Scientist: The binder covers a surface of loops and short strands, with several acidic side chains, on a LytTR family DNA-binding domain-containing protein from Erythrobacteraceae.

The target is: MSPVRGDDTVRPKAAKLIYRLRTAIGSDLIALEMEDHYVRAHTVLGSELVLMRMRDAVAELDSLEGEQVHRSWWVARDSVTGVKRDGRNVRLQLEGGLEAPVARARLAELKQAGWL

The starting binder, a 73-residue minibinder, is: SAQLERDKREVERLVPEARALIGRIEDPDAKRTQSERLAKAEELEPKQAVLFLRRIIRSIEHQLEAERRARAQ

Predicted complex (target, then binder):
């Protein structure tokens, strides 16, 4: 029997995924990175592996603006500090020195949405 | 351009707001972290700086709320 999360009658302010993370890494999410059967959540204070599929983790971030920019990367919109281009090879520069690749199939859509 | 100028004005509005909020943080490590983030935001292109400044302000507001709750115990 899954435990009931429902004693909290107030909707969480933060995305549901944030409540799965240890307090020590905080709630300032930068990105999710796929690692086999786990998702690594990157925050300002560190990172943590969560046993989830990327699709399920992304669904828990629907209250936070971001995009799955690559099969293996979801990125919070406001964590982007720049864009690095080498031809069609595009990478987002993120807070904390991280870089996420942008799938070539996503380039046109993300440009239209103001990401690039 | 008009968009660039709007973003510059928004940065000019948000930076003092963030700085004032940082001054209210009690935890010295948190204050240092947010000050470093603010400094980095000021190096970004205006469009990106606006987004990053809003992120920083939300983070500071969460910090201040947590500190307020701790004082109320």
């Amino acid at each position: 029997m899954s435990p009931v999360r429902g004693d909290d009658t107030v909707r969480p302010k933060a995305a549901k995924l944030i409540y799965r993370l240890r307090t020590a890494i905080g709630s300032d999410l930068i990105a999710l990175e796929m690692e086999d059967h786990y998702v690594r959540a990157h925050t300002v204070l560190g990172s943590e592996l969560v046993l989830m599929r990327m699709r399920d983790a992304v669904a828990e971030l629907d209250s936070l603006e971001g995009e799955q920019v690559h099969r293996s990367w979801w990125v919070a919109r406001d964590s982007v500090t720049g864009v690095k281009r080498d031809g069609r090879n595009v990478r987002l520069q993120l807070e904390g020195g991280l870089e996420a690749p942008v799938a070539r199939a996503r380039l046109a859509e993300l440009k239209q949405a103001g990401w690039l | 351009s008009a968009q660039l100028e709007r973003d510059k004005r928004e940065v000019e509005r948000l930076v003092p707001e963030a700085r004032a909020l940082i001054g209210r943080i009690e935890d010295p490590d948190a204050k240092r972290t947010q000050s470093e983030r603010l400094a980095k935001a000021e190096e970004l292109e205006p469009k990106q700086a606006v987004l990053f400044l809003r992120r920083i302000i939300r983070s500071i507001e969460h910090q201040l709320e947590a500190e307020r709750r701790a004082r109320a115990q």

How do they meet?

Colleague: Mostly through the binder's third helix, which lies against the target's stretch from Arg77 to Thr81 and reaches Asp28 and Glu95. All the structures and outcomes here are a model's predictions, plausible but untested by experiment. Each variant is compared with the incumbent, the best design so far.

Scientist: Does Leu51 to Pro reduce the binder's affinity?

Colleague: Yes, predicted affinity falls sharply. Leu51, in the third helix, packs against the target's Arg77 and Asp78, and with proline there is no reliable bound arrangement. Proline lacks a backbone amide hydrogen, so it probably disrupts the helix.

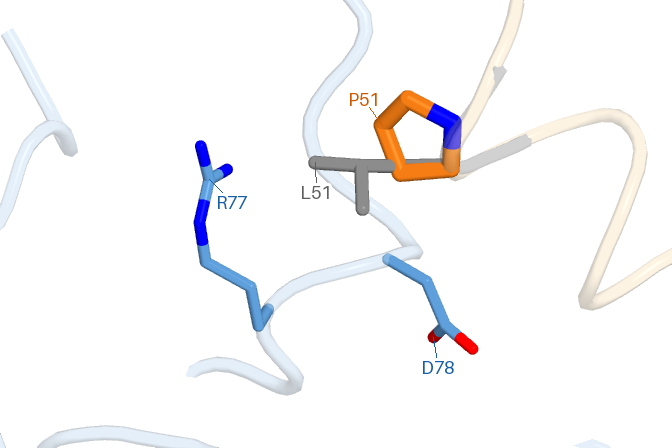
Leu51 to Pro overlaid on the earlier pose, with the old side chain gray, the new one orange and the target's Arg77 and Asp78 blue. The close-ups each come from a single predicted structure, whose polar contacts are dashed; the text follows the consensus of the predictions, so the two can differ.

Scientist: How would you classify Lys47 to Pro?

Colleague: As strongly affinity-reducing, in the prediction. Lys47, early in the same helix, hydrogen-bonds to the backbone of the target's Gly114, despite lying near the positive Arg77. Proline cannot donate that bond, which may be why the model finds no convincing complex.

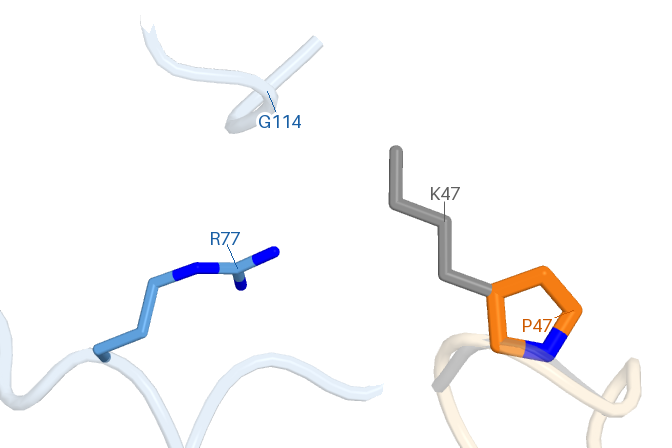
Lys47 to Pro overlaid on the earlier pose, beside the target's Arg77 and Gly114.

Scientist: Is the binder worse than the incumbent after Phe52 to Asn?

Colleague: No, it is predicted to bind better. Phe52, in the third helix, rests against the target's Glu95, whereas asparagine hydrogen-bonds to the backbone of Val80. A small amide with a polar partner seems to suit this spot better than a hydrophobic ring beside a carboxylate. The variant becomes the incumbent.

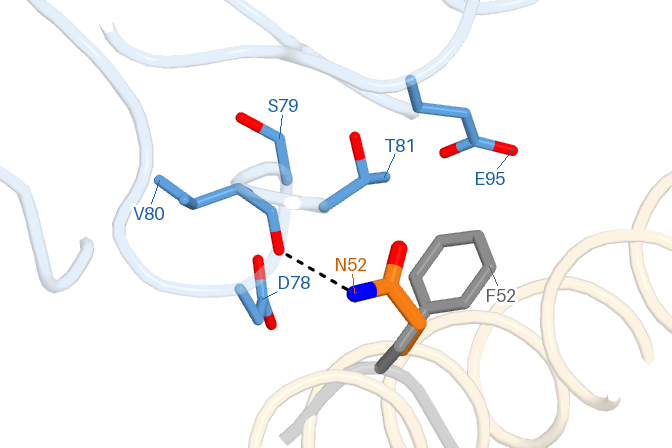
Phe52 to Asn, with the target's Asp78 to Thr81 and Glu95.

Scientist: With Asn52 in place, is Leu51 to Pro deleterious?

Colleague: Yes, severely so in the model. Leucine here packs against the target's Asp78, and proline again leaves the binder without a dependable placement. The neighboring hydrogen bond apparently cannot make up for a disturbed helix.

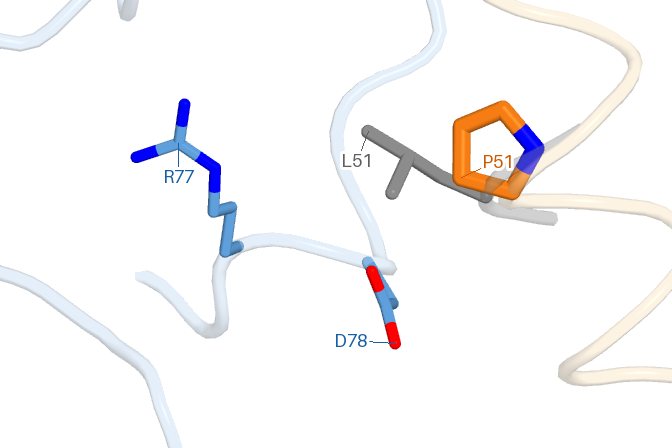
Leu51 to Pro in the Asn52 design, near the target's Arg77 and Asp78.

Scientist: Choose a label for Lys47 to Ala: beneficial, detrimental or neutral.

Colleague: Detrimental, by a wide predicted margin. Alanine removes the like charge near the target's Arg77, but it also loses the bond to Gly114 and makes no lasting contact. Since alanine suits helices, the missing side chain is the likelier cause.

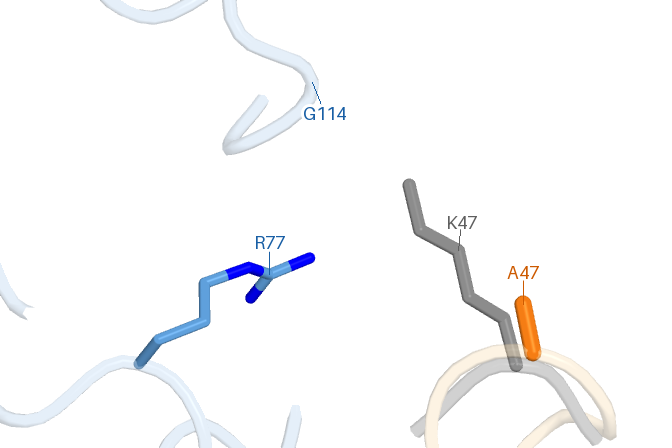
Lys47 to Ala, with the target's Arg77 and Gly114.

Scientist: Does Leu51 to Asp strengthen or weaken the complex?

Colleague: It is expected to weaken it greatly. Leucine's packing on the target's Asp78 gives way to no trustworthy pose at all. The substitution would put one carboxylate beside another, so repulsion is plausible, and aspartate is also a poor helix former.

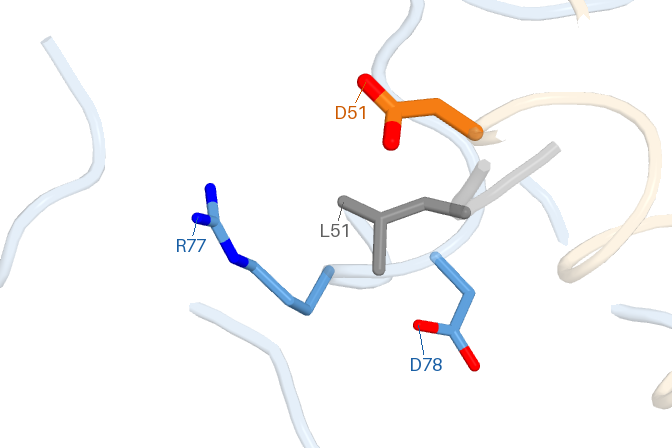
Leu51 to Asp, next to the target's Arg77 and Asp78.

Scientist: Does Ser59 to Arg lower affinity?

Colleague: Yes, computed affinity drops steeply. Ser59, farther along the third helix, hydrogen-bonds to the target's Asp28. Arginine could in principle pair with that acid, yet the model cannot place the variant confidently. The site may have room only for a short side chain.

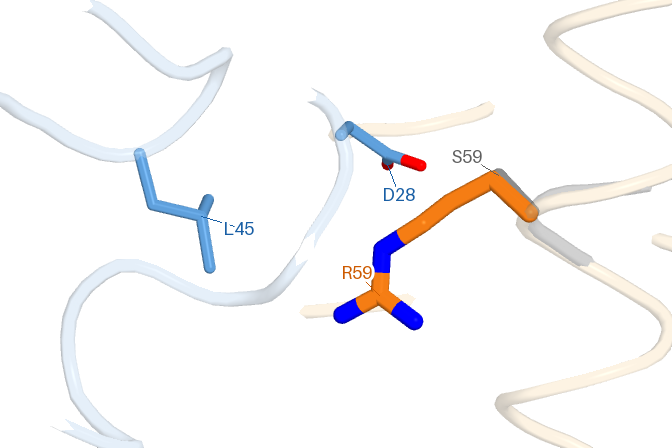
Ser59 to Arg overlaid on the earlier pose, near the target's Asp28 and Leu45.

Scientist: Is Lys47 to Tyr affinity-enhancing, affinity-reducing or neutral?

Colleague: Heavily affinity-reducing, as modelled. Lysine's bond to the target's Gly114 is lost, and no clear docking remains. Tyrosine can donate a hydrogen bond, but from a rigid ring. Together with proline and alanine, this suggests that the site needs lysine's flexible reach and terminal amine.

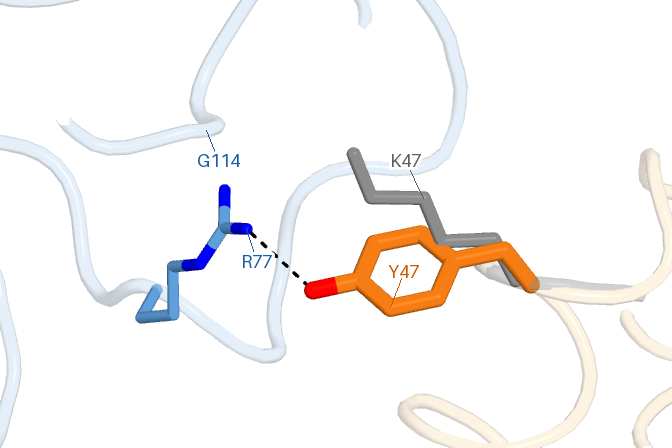
Lys47 to Tyr, with the target's Arg77 and Gly114.

Scientist: Does Leu44 to Met make a worse binder than the incumbent?

Colleague: Yes, it is predicted to bind far worse. The binder's Leu44 sits in the loop before the third helix and packs on the target's Thr81. With methionine, the pose becomes uncertain. Leucine's branched shape may matter, though the contacts don't explain so large a loss from so mild a substitution.

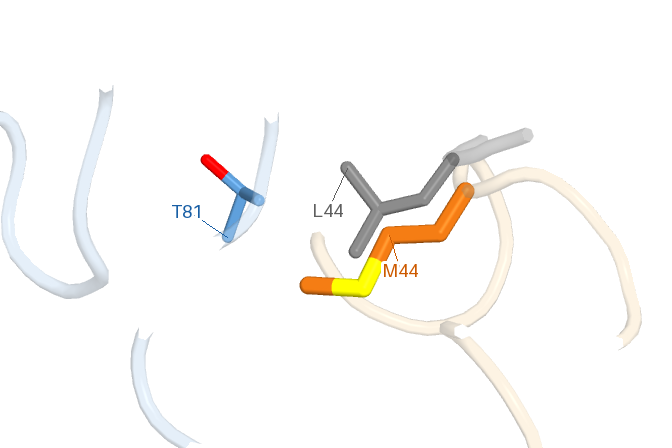
Leu44 to Met, beside the target's Thr81.

Scientist: Are Gln48 to Met, Leu51 to Gln and His62 to Thr deleterious together?

Colleague: No, the prediction makes them advantageous. All three lie in the third helix. Gln48 packs on the target's Thr81, and methionine extends that contact to Val80. Gln51 packs on Asp78 as leucine does, while neither residue at 62 holds a steady contact. Extra hydrophobic packing could explain the gain, but no single substitution can be credited. All three pass into the new incumbent.

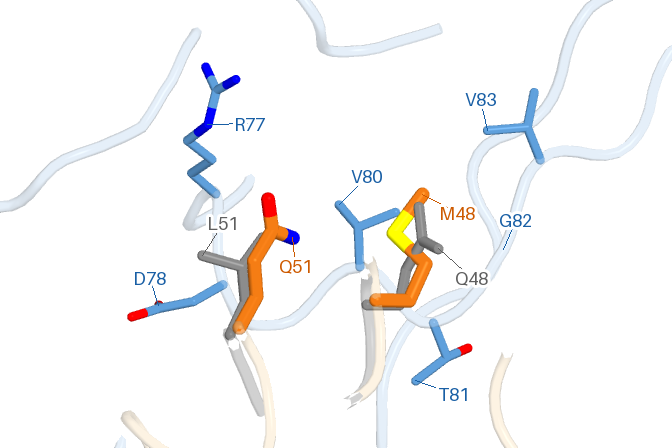
Gln48 to Met and Leu51 to Gln, with the target's Arg77, Asp78 and Val80 to Val83.

Scientist: Which label fits Met48 to Phe?

Colleague: Beneficial, with a large predicted gain. Phenylalanine keeps methionine's contacts with the target's Val80 and Thr81 and adds Gly82. Glycine has no side chain, so a flat ring can probably settle close to the strand there. This variant takes over as incumbent, and in it the binder's Gln51 also hydrogen-bonds to the backbone of Arg77 and Val80.

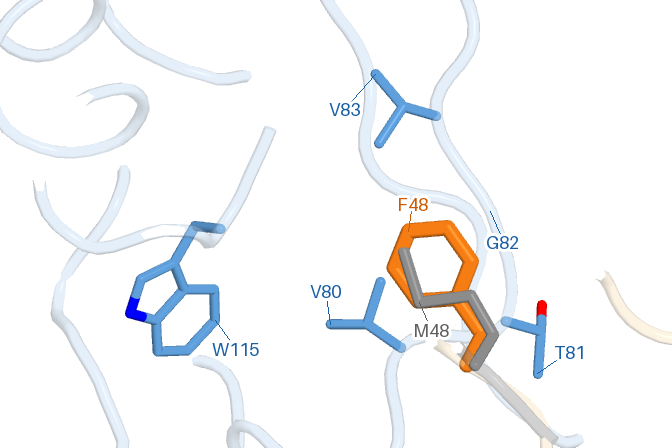
Met48 to Phe, with the target's Val80 to Val83 and Trp115.

Scientist: Do Leu44 to Pro, Gln51 to His and Arg55 to Val, combined, strengthen or weaken the complex?

Colleague: They weaken it badly in the model, leaving no credible bound position. Leu44's packing on the target's Thr81 goes, as do Gln51's backbone bonds. So does the network of Arg55, in the third helix, which forms salt bridges with Asp78 and Glu95, hydrogen-bonds to the backbone of Asp28 and Leu29, and packs on Asp78 and Ser79. Valine can replace none of those polar interactions, making it a suspect, but the three effects cannot be separated.

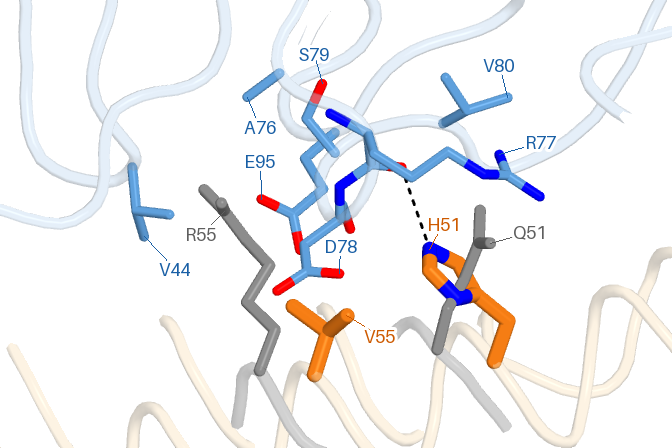
Arg55 to Val and Gln51 to His, with the target's Ala76 to Val80 and Glu95.

Scientist: Does Leu44 to Trp cost affinity?

Colleague: Yes, predicted affinity is much lower. Tryptophan still packs on the target's Thr81, as leucine does, so the contacts alone don't account for it. Given the methionine result, this loop position may need a particular shape more than hydrophobic bulk.

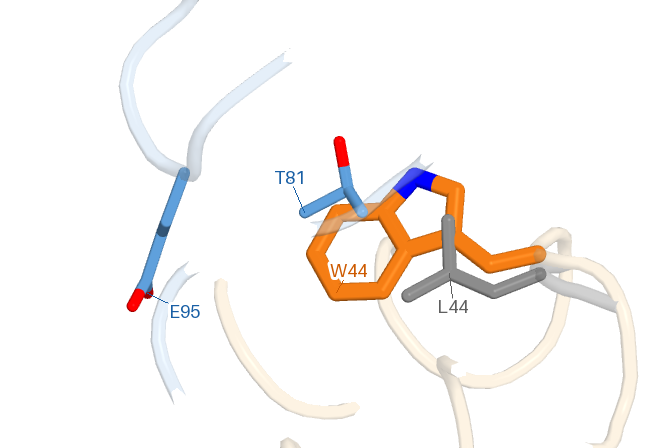
Leu44 to Trp, near the target's Thr81 and Glu95.

Scientist: How do you classify Phe48 to Gln?

Colleague: As markedly affinity-reducing, by prediction. The ring's packing across the target's Val80, Thr81 and Gly82 disappears, and the binder has no well-defined pose. Glutamine does touch Thr81 in the earlier designs with Leu51, so the present interface seems to rely more on a hydrophobic side chain at 48.

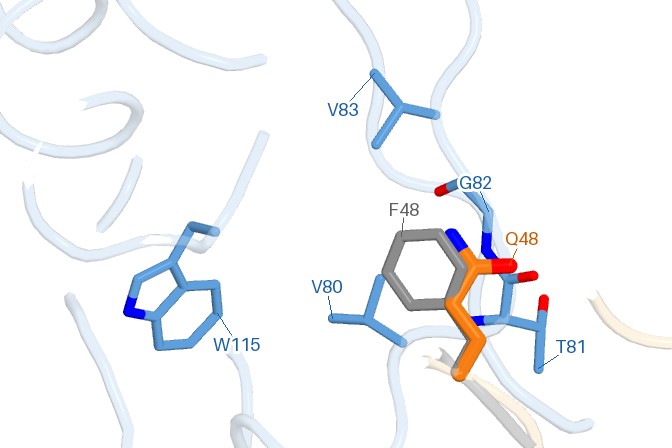
Phe48 to Gln overlaid on the earlier pose, with the target's Val80 to Val83 and Trp115.

Scientist: Is the binder worse than the incumbent after Arg69 to Glu?

Colleague: No, it is expected to bind about the same. Arg69, near the end of the third helix, lies close to the target's Arg11. Glutamate removes that pairing of like charges but gains no steady contact. This edge of the interface probably contributes little, and the incumbent keeps its arginine.

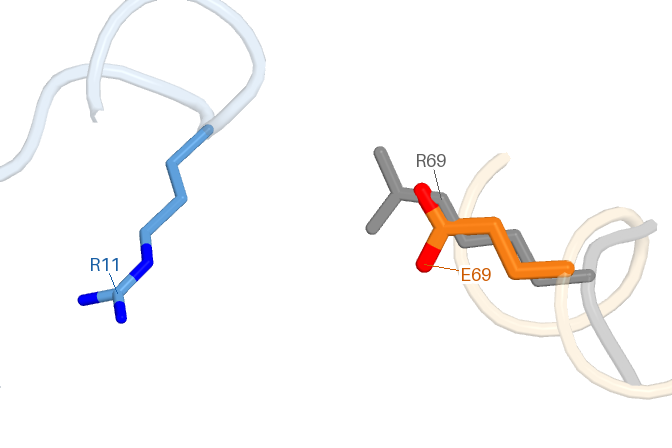
Arg69 to Glu, near the target's Arg11.

Scientist: Is Ser59 to Tyr deleterious to binding?

Colleague: Yes, strongly, according to the model. Tyrosine packs against the target's Asp28 but loses serine's hydrogen bond to it. The binder's Arg55 gains a salt bridge with Asp28, which apparently does not compensate. As with arginine, a large side chain seems a poor replacement for the small hydroxyl.

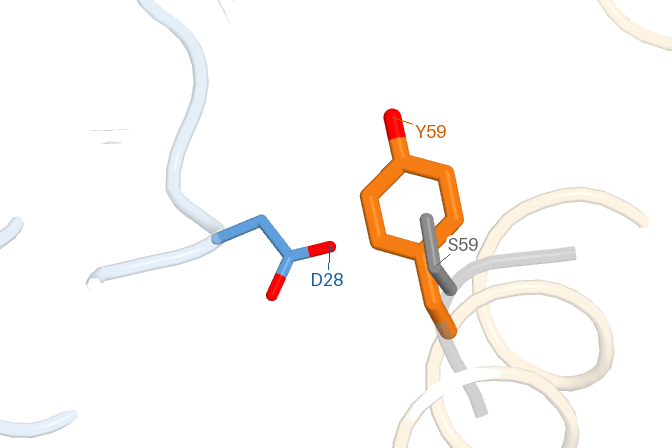
Ser59 to Tyr, beside the target's Asp28.

Scientist: Which design comes out best overall?

Colleague: The incumbent established by Met48 to Phe, which is predicted to bind far better than the start, with a confidently modelled interface. Relative to the start, it carries Gln48 to Phe, Leu51 to Gln, Phe52 to Asn and His62 to Thr.

Its sequence is: SAQLERDKREVERLVPEARALIGRIEDPDAKRTQSERLAKAEELEPKFAVQNLRRIIRSIETQLEAERRARAQ

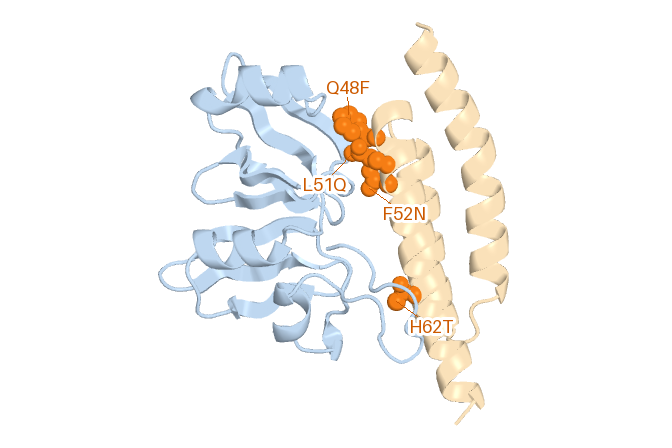
The final complex, with the target pale blue, the binder pale orange and the side chains that differ from the start as orange spheres.

Scientist: What does this target want from a binder?

Colleague: The predictions favor an intact helix with an aromatic ring at 48, lying over the target's Val80 to Gly82, and neutral amides at 51 and 52 that bond to its backbone, although Gln51's benefit is never isolated. They favor leucine at 44 against Thr81, lysine at 47 reaching Gly114, and a small serine at 59 for Asp28.

Arginines meet the target's acids: the binder's Arg55 pairs with Asp78 and Glu95, Arg58 with Asp78, and Arg37, from the second helix, with Asp28 and Glu95. That support rests on modelled contacts, since none of them is substituted alone.

The predictions argue against proline at 47 or 51, an acid at 51, bulk at 59, and giving up Leu44, Lys47 or Phe48. Removing a like charge, whether at 47 or 69, brings no predicted gain in these variants.